# Substitutions at the interface of a nanobody with bacterial 8-oxo-dGTP diphosphatase

The nanobody (VHH) covered a largely nonpolar surface of bacterial 8-oxo-dGTP diphosphatase, formed by short helical segments and their neighbouring loops. All structures and effects on binding were computed rather than measured.

Target sequence: MQPLIVTAAIIGRAGEILITRRPEGKRQGGLWEFPGGKLEGGESPAACLCREIREELDLAIRVDTLFDVVHHRYEWGAVLLLAYRCTPLSATIRNLQVAEHRWVPPEALAGFPFLAADLPLLVRLSQPPAHESSR

Starting nanobody sequence: QLQLVESGGGLVQPGGSLRLSCEASGFTFTDYMMGWYRQAPGKQRELVAFIKKFGWTFYADSVKGRFTISRDNAKNTVYLQMNSLRPEDTAIYYCAAIYLTYYDMNTYWGKGTPVTVSS

Predicted complex (target, then binder):
């Protein structure tokens, strides 16, 4: 079983991070996620993210650095999630393929119901749980 | 057994106040972040406020300055003080207990307490 390779954008602005809610008619609709999408043939992860974020939000981004790689197993298969820190290059966001978007301080992320694959990213972005688990 | 029991909802006039309480049992309360969520008819459940184990708080923009979340760890209770209530605050309010790890987010919900703001 080959894992699905997915990109995610950790888009930061003024100490807040952009999150999006999946449309109700989609798989896992109503849950929040870091925006992104499936890597498609021939494109780099950065090109994938720029394309996906433009399509979903009409937002231009610069892809900066790799933040984390998360392996997650669902009942239907495995995901390899490539998460990159990104910088917004335009100001206006449109909800083209998402139900909702929101800028959230990292400390508040745990208050939103997230896709399971994104949880390691939440923990890393949220300082107190990471320090407690490190001892 | 983990249980969350909300109370304090009711009917109130615009501009009025209510204090919601949520009493927790069956788990180590201080290990959990606690939150208040609300759901109006036909709408998605939305975060209102939450409070981390050691007191850090977050509020939705729509309630900031009007609502205050607090917790009493000795009583295993979380509160939502709601002031300057508006008709758009009408909803069922749910208490939630949240435990986040690298591998799981476990959210446990109360049964909800209805709040109606109308003249």

Residues are numbered sequentially along each chain, not by an antibody scheme. In the starting model, the binder's CDR2 lay over target P105, E107, A108 and G111, CDR1 touched target A110, and CDR3 covered target A110, L119, L122 and V123. The framework reached target E24, G111 and F112. All substitutions were made in the binder, and the starting sequence served as the first lead.

## 1. F58H and L100I

Binder F58, in CDR2, rested on target P105 and A108, while L100, in CDR3, lay against target L122 and V123. Replacing both was predicted to be damaging, and the starting design remained the current lead. No reliable bound pose emerged. A more polar ring at 58 or a β-branched side chain at 100 may have fitted these nonpolar patches less well.

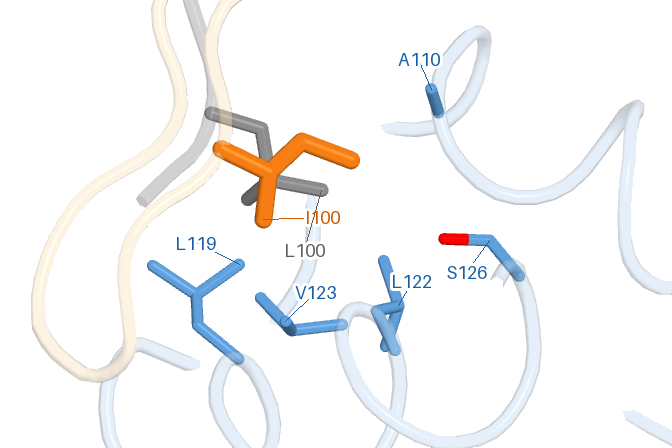
L100I near target A110, L119, L122, V123 and S126, with the old side chain in gray, the new one in orange and target residues in blue. The close-ups each come from a single predicted structure, whose polar contacts are dashed; the text follows the consensus of the predictions, so the two can differ.

## 2. F54K, F58Q, L100F and Y102F

In CDR2, F54 had no consistent target contact and F58 touched target P105 and A108. In CDR3, L100 met target L122 and V123, and Y102 also met V123. This design came out behind in the prediction and was dropped. Its placement was uncertain, though loss of the ring at 58 and crowding at 100 were plausible causes.

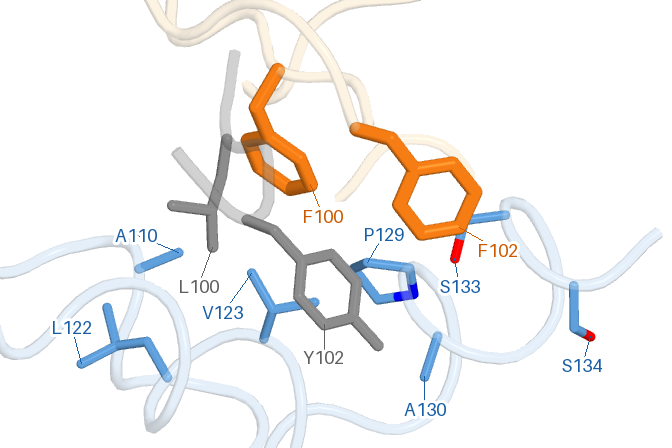
Y102F and L100F, overlaid on the earlier design's pose, with target A110, L122, V123 and P129.

## 3. F58Y

A hydroxyl group was added to binder F58, whose ring covered target P105 and A108. Predicted affinity increased, and this design became the current lead. Y58 retained those contacts and also reached target F112. Tyrosine probably preserved the favourable packing of an aromatic face against proline while extending farther across the patch.

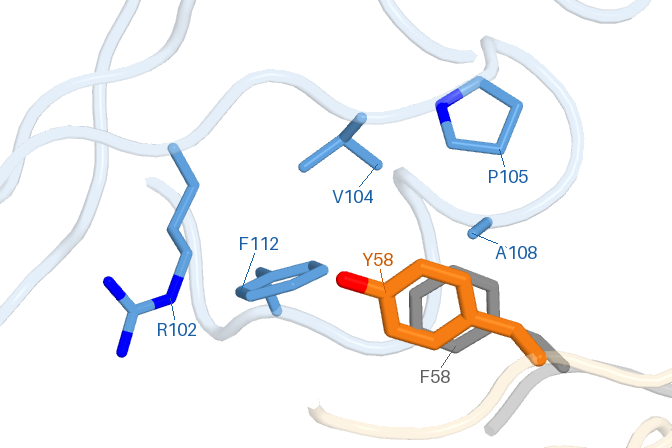
F58Y beside target R102, V104, P105, A108 and F112.

## 4. W56S

Serine replaced W56 of CDR2, which spanned target P105, E107 and A108. The substitution was expected to hurt, and the current lead stood. The complex could not be modelled with confidence. With the surrounding binder residues unchanged, a small polar side chain probably could not make up for the broad contact of the indole ring.

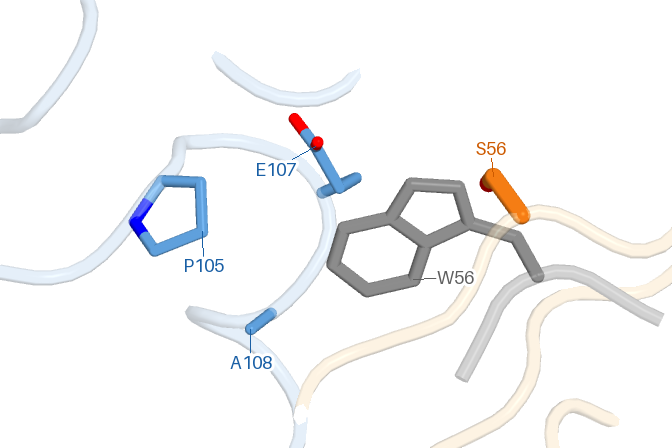
W56S beside target P105, E107 and A108.

## 5. K52N, W56S, Y58H and I98R

Binder K52 lay against target E107 and hydrogen-bonded to its backbone, while W56 and Y58 together covered target P105, E107, A108 and F112. I98, in CDR3, only grazed target A110 and G111. Predicted affinity decreased sharply, and the design was set aside. No dependable pose was obtained. Changing both CDR2 aromatics, or bringing a long charged arginine near a nonpolar surface, could have contributed.

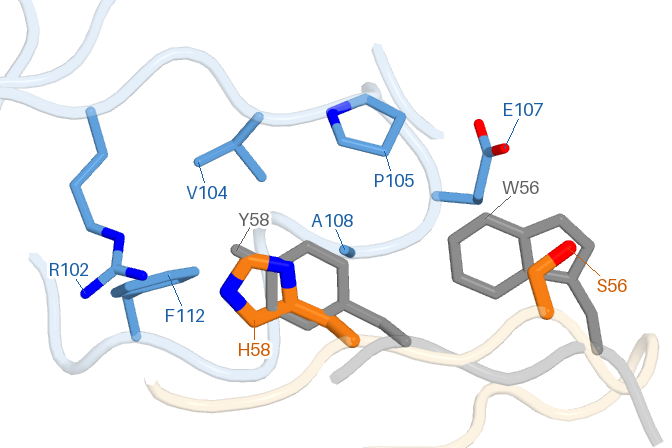
Y58H and W56S with target R102, V104, P105, E107, A108 and F112.

## 6. Y58V, L100I, Y102D and M105L

Binder Y58 contacted target P105, A108 and F112. In CDR3, L100 and Y102 together covered target L122 and V123, and M105 bridged target A110 and L119. The combination came out far behind the current lead in the prediction. Its contacts could not be assigned, but removing the ring at 58 while reshaping CDR3 may have disturbed packing in both regions.

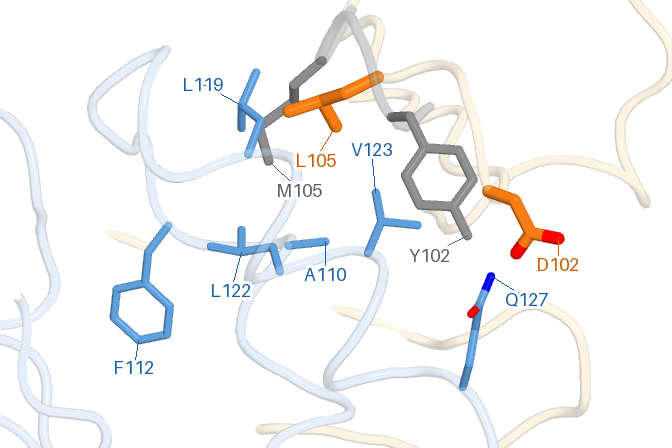
Y102D and M105L, overlaid on the earlier design's pose, with target A110, F112, L119, L122, V123 and Q127.

## 7. F50W, W56A, Y102H and M105V

In CDR2, F50 sat over target A108, A110 and G111, and W56 over target P105, E107 and A108. In CDR3, Y102 touched target V123, and M105 touched target A110 and L119. These substitutions were predicted to be strongly damaging and were not retained. The binding geometry was unresolved. Tryptophan may have been too large at 50, or valine too short at 105, although no single cause was isolated.

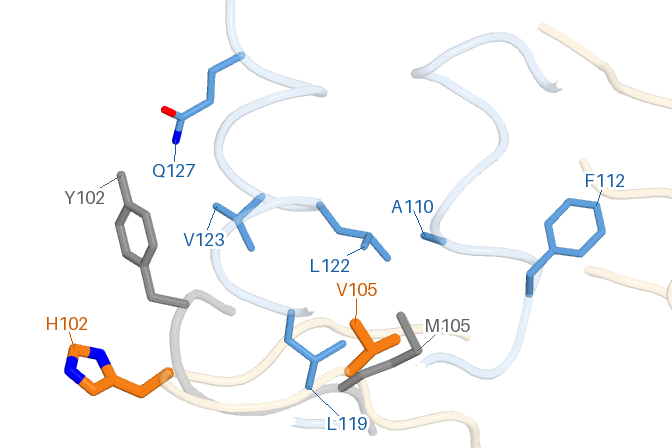
Y102H and M105V, overlaid on the earlier design's pose, with target A110, F112, L119, L122, V123 and Q127.

## 8. Y102P and D104S

Both substitutions fell in CDR3, where Y102 leaned on target V123 and D104 brushed target L119. The pair was predicted to be advantageous and joined F58Y in the current lead. P102 still touched target V123, and S104 remained at the margin of target L119, while framework Y37 lost its packing against target G111. These contacts did not explain the gain. Proline may have stiffened the loop, or serine may have removed a poorly placed charge beside a leucine.

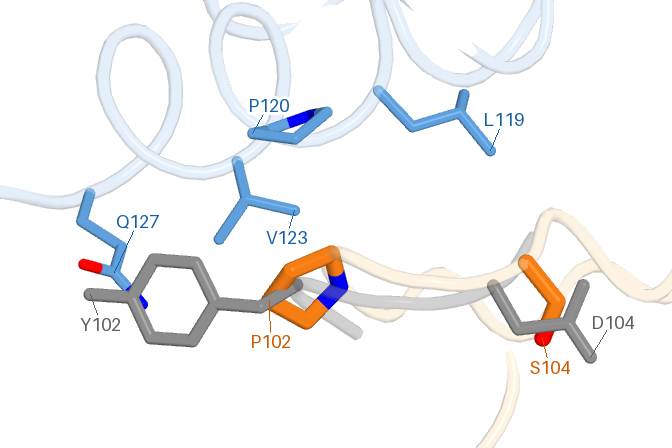
Y102P and D104S near target L119, P120, V123 and Q127.

## 9. M33F

Phenylalanine replaced M33 of CDR1, which contacted target A110. The substitution was predicted to be tolerated, with essentially no change, so the current lead kept methionine. F33 also contacted target A110, and binder M105 gained contacts with target P113 and L122, without a net benefit. A flat ring apparently covered the small alanine about as well as a flexible chain did.

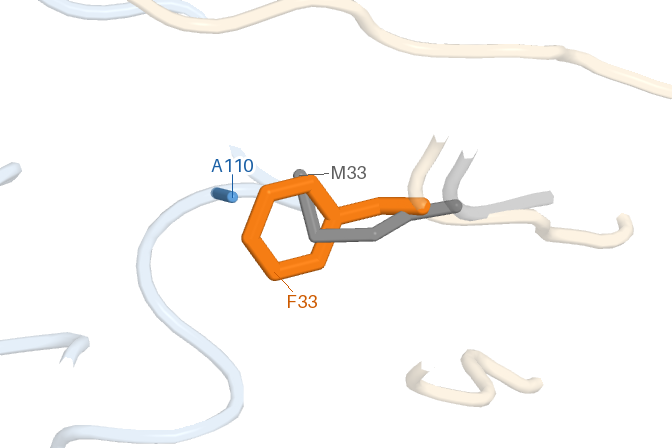
M33F beside target A110.

## 10. W56Y, I98Q, L100M and S104K

Binder W56 covered target P105, E107 and A108, and L100 met target L122 and V123. Binder I98 and S104 made only glancing contact with target A110 and L119, respectively. The set was expected to hurt considerably and was discarded. The model gave no trustworthy pose. Altered shape at 100, or new polar and charged groups beside nonpolar target residues, might have been responsible.

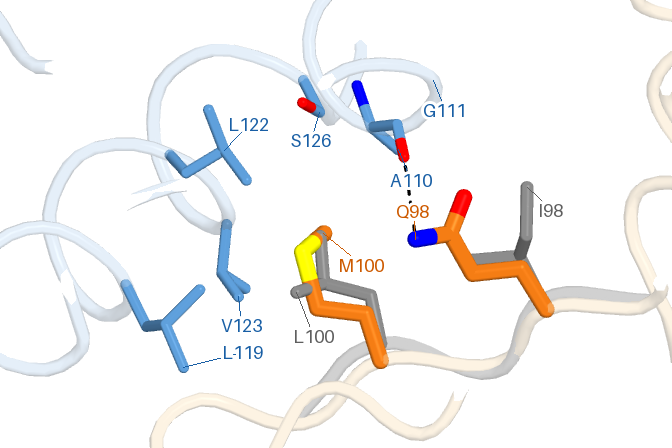
L100M and I98Q with target A110, G111, L119, L122, V123 and S126.

## 11. M33V

Binder M33, resting on target A110, was changed to valine. Predicted affinity decreased steeply, and the current lead was unchanged. Although the new contacts could not be established, this lone substitution showed that hydrophobicity was not sufficient here. Valine is short and branches next to the backbone, so it probably lacked the reach that methionine and phenylalanine shared.

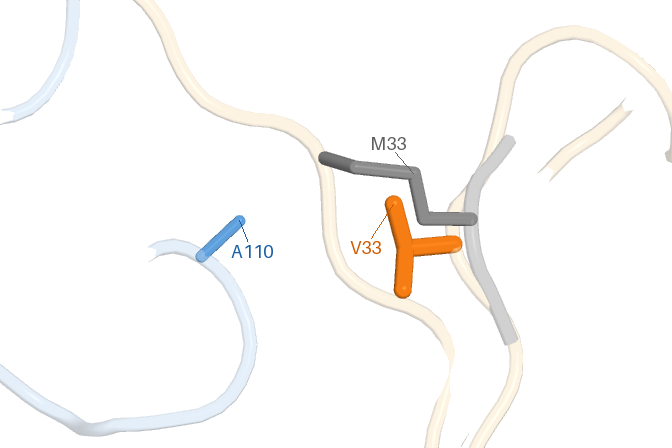
M33V beside target A110.

## 12. L100S and P102D

In CDR3, L100 lay against target L122 and V123, and P102 against target V123. Replacing them with serine and aspartate was predicted to be highly damaging, and neither was carried forward. No convincing bound arrangement was found. Loss of the leucine's nonpolar packing was a likely cause, but its effect could not be separated from the change at 102.

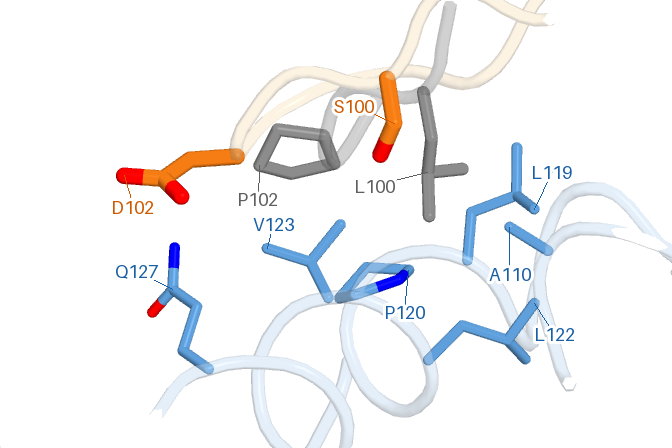
P102D and L100S, overlaid on the earlier design's pose, with target A110, L119, P120, L122, V123 and Q127.

## 13. L100F

Binder L100, the partner of target L122 and V123, was enlarged to phenylalanine. The design came out far behind in the prediction, so leucine stayed. The variant could not be placed reliably. Because both side chains are nonpolar, the loss suggested a requirement for shape, with a rigid ring perhaps unable to settle against the target helix as leucine did.

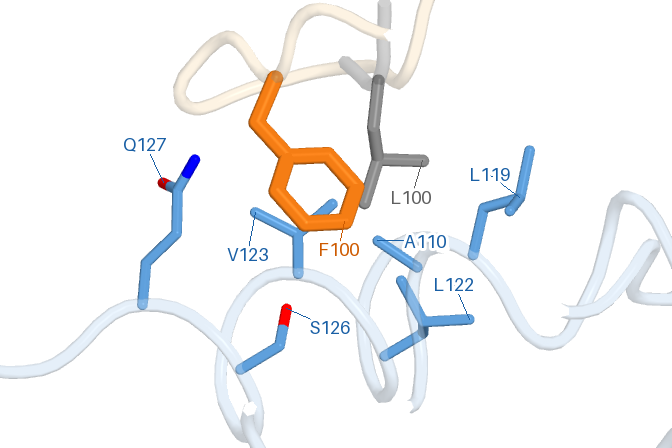
L100F near target A110, L119, L122, V123, S126 and Q127.

## 14. W56S, Y58H, S104Y and M105L

Binder W56 and Y58 both touched target P105 and A108, with W56 also reaching target E107. In CDR3, S104 skimmed target L119, and M105 lay across target A110 and L119. Predicted affinity decreased markedly, leaving the current lead in place. The new interface was poorly defined. Reduced aromatic coverage in CDR2 may have combined with added bulk at 104 or shorter reach at 105.

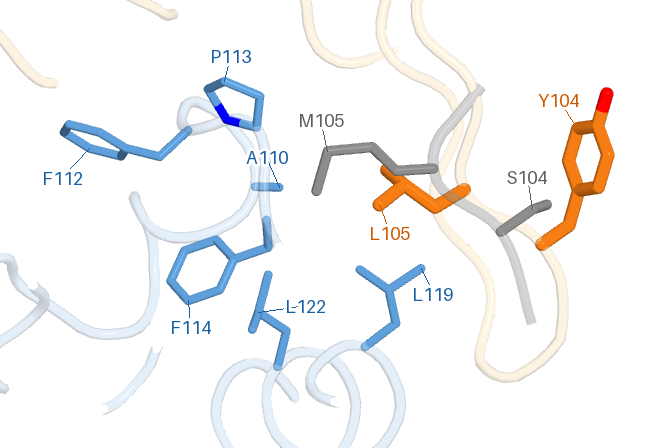
M105L and S104Y, overlaid on the earlier design's pose, with target A110, F112, P113, F114, L119 and L122.

## 15. M33H, K52N, W56S and P102E

Binder M33 contacted target A110, K52 lay against target E107, W56 spanned target P105, E107 and A108, and P102 touched target V123. This design came out far ahead in the prediction and became the current lead.

H33 kept the contact with target A110, and N52 formed a hydrogen bond to the backbone of target E107. S56 touched only target E107, while E102 reached target P120 as well as V123. The backbone bond and wider CDR3 coverage, perhaps through the methylene groups of glutamate, may have helped, but no substitution could be credited individually. W56S had been predicted to be damaging alone, so its cost was apparently outweighed or relieved by the accompanying changes.

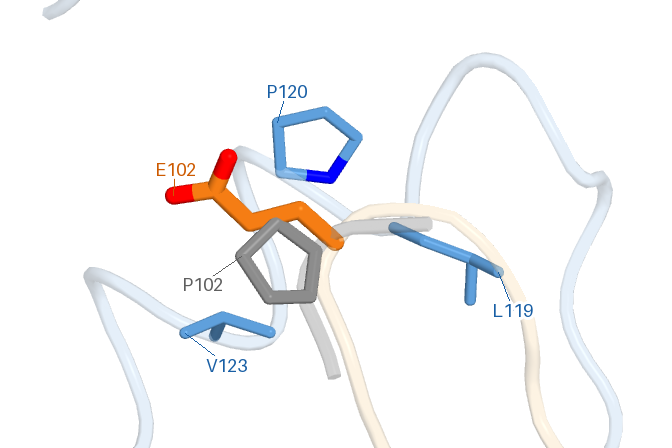
P102E near target L119, P120 and V123.

## The final design and the preferences of this surface

Design 15 was the best overall and came out far ahead of the start in the prediction. It carried M33H, K52N, W56S, F58Y, Y102E and D104S, and its interface was modelled with confidence.

Final nanobody sequence: QLQLVESGGGLVQPGGSLRLSCEASGFTFTDYHMGWYRQAPGKQRELVAFINKFGSTYYADSVKGRFTISRDNAKNTVYLQMNSLRPEDTAIYYCAAIYLTEYSMNTYWGKGTPVTVSS

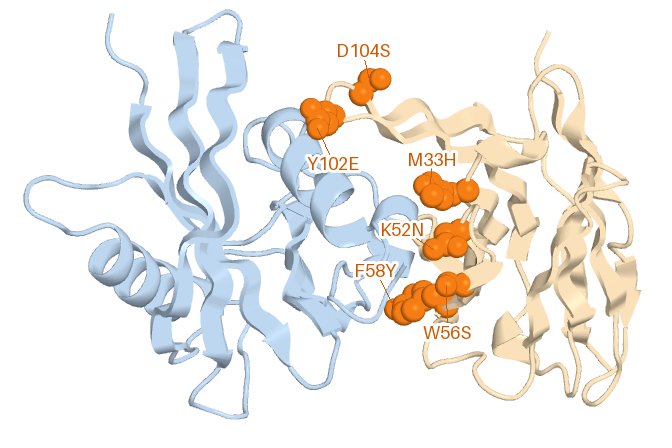
The whole final complex, with the target in pale blue, the binder in pale orange and the side chains that differ from the start as orange spheres.

The predictions favoured closely fitted nonpolar packing supported by hydrogen bonds. The clearest preferences were tyrosine at binder position 58, over target P105, A108 and F112, and leucine at 100, against target L122 and V123. Position 33 appeared to need enough reach to cover target A110, which methionine, phenylalanine and histidine all provided.

Every lead also retained binder F50 over target A108 and G111, L47 against target G111 and F112, and the flexible M105 across target A110 and L119. In the final model, framework Y37 and Q44 hydrogen-bonded to the backbone of target G111 and to target E24, respectively. None of these binder residues was varied alone. Position 102 accepted varied chemistry, and the best prediction combined glutamate there with H33, N52 and S56.

The predictions argued against valine at 33, phenylalanine at 100 and serine at 56 as an isolated change. Every design that replaced L100 or M105, or put anything other than phenylalanine or tyrosine at 58, also came out behind, although nearly all of those carried several substitutions.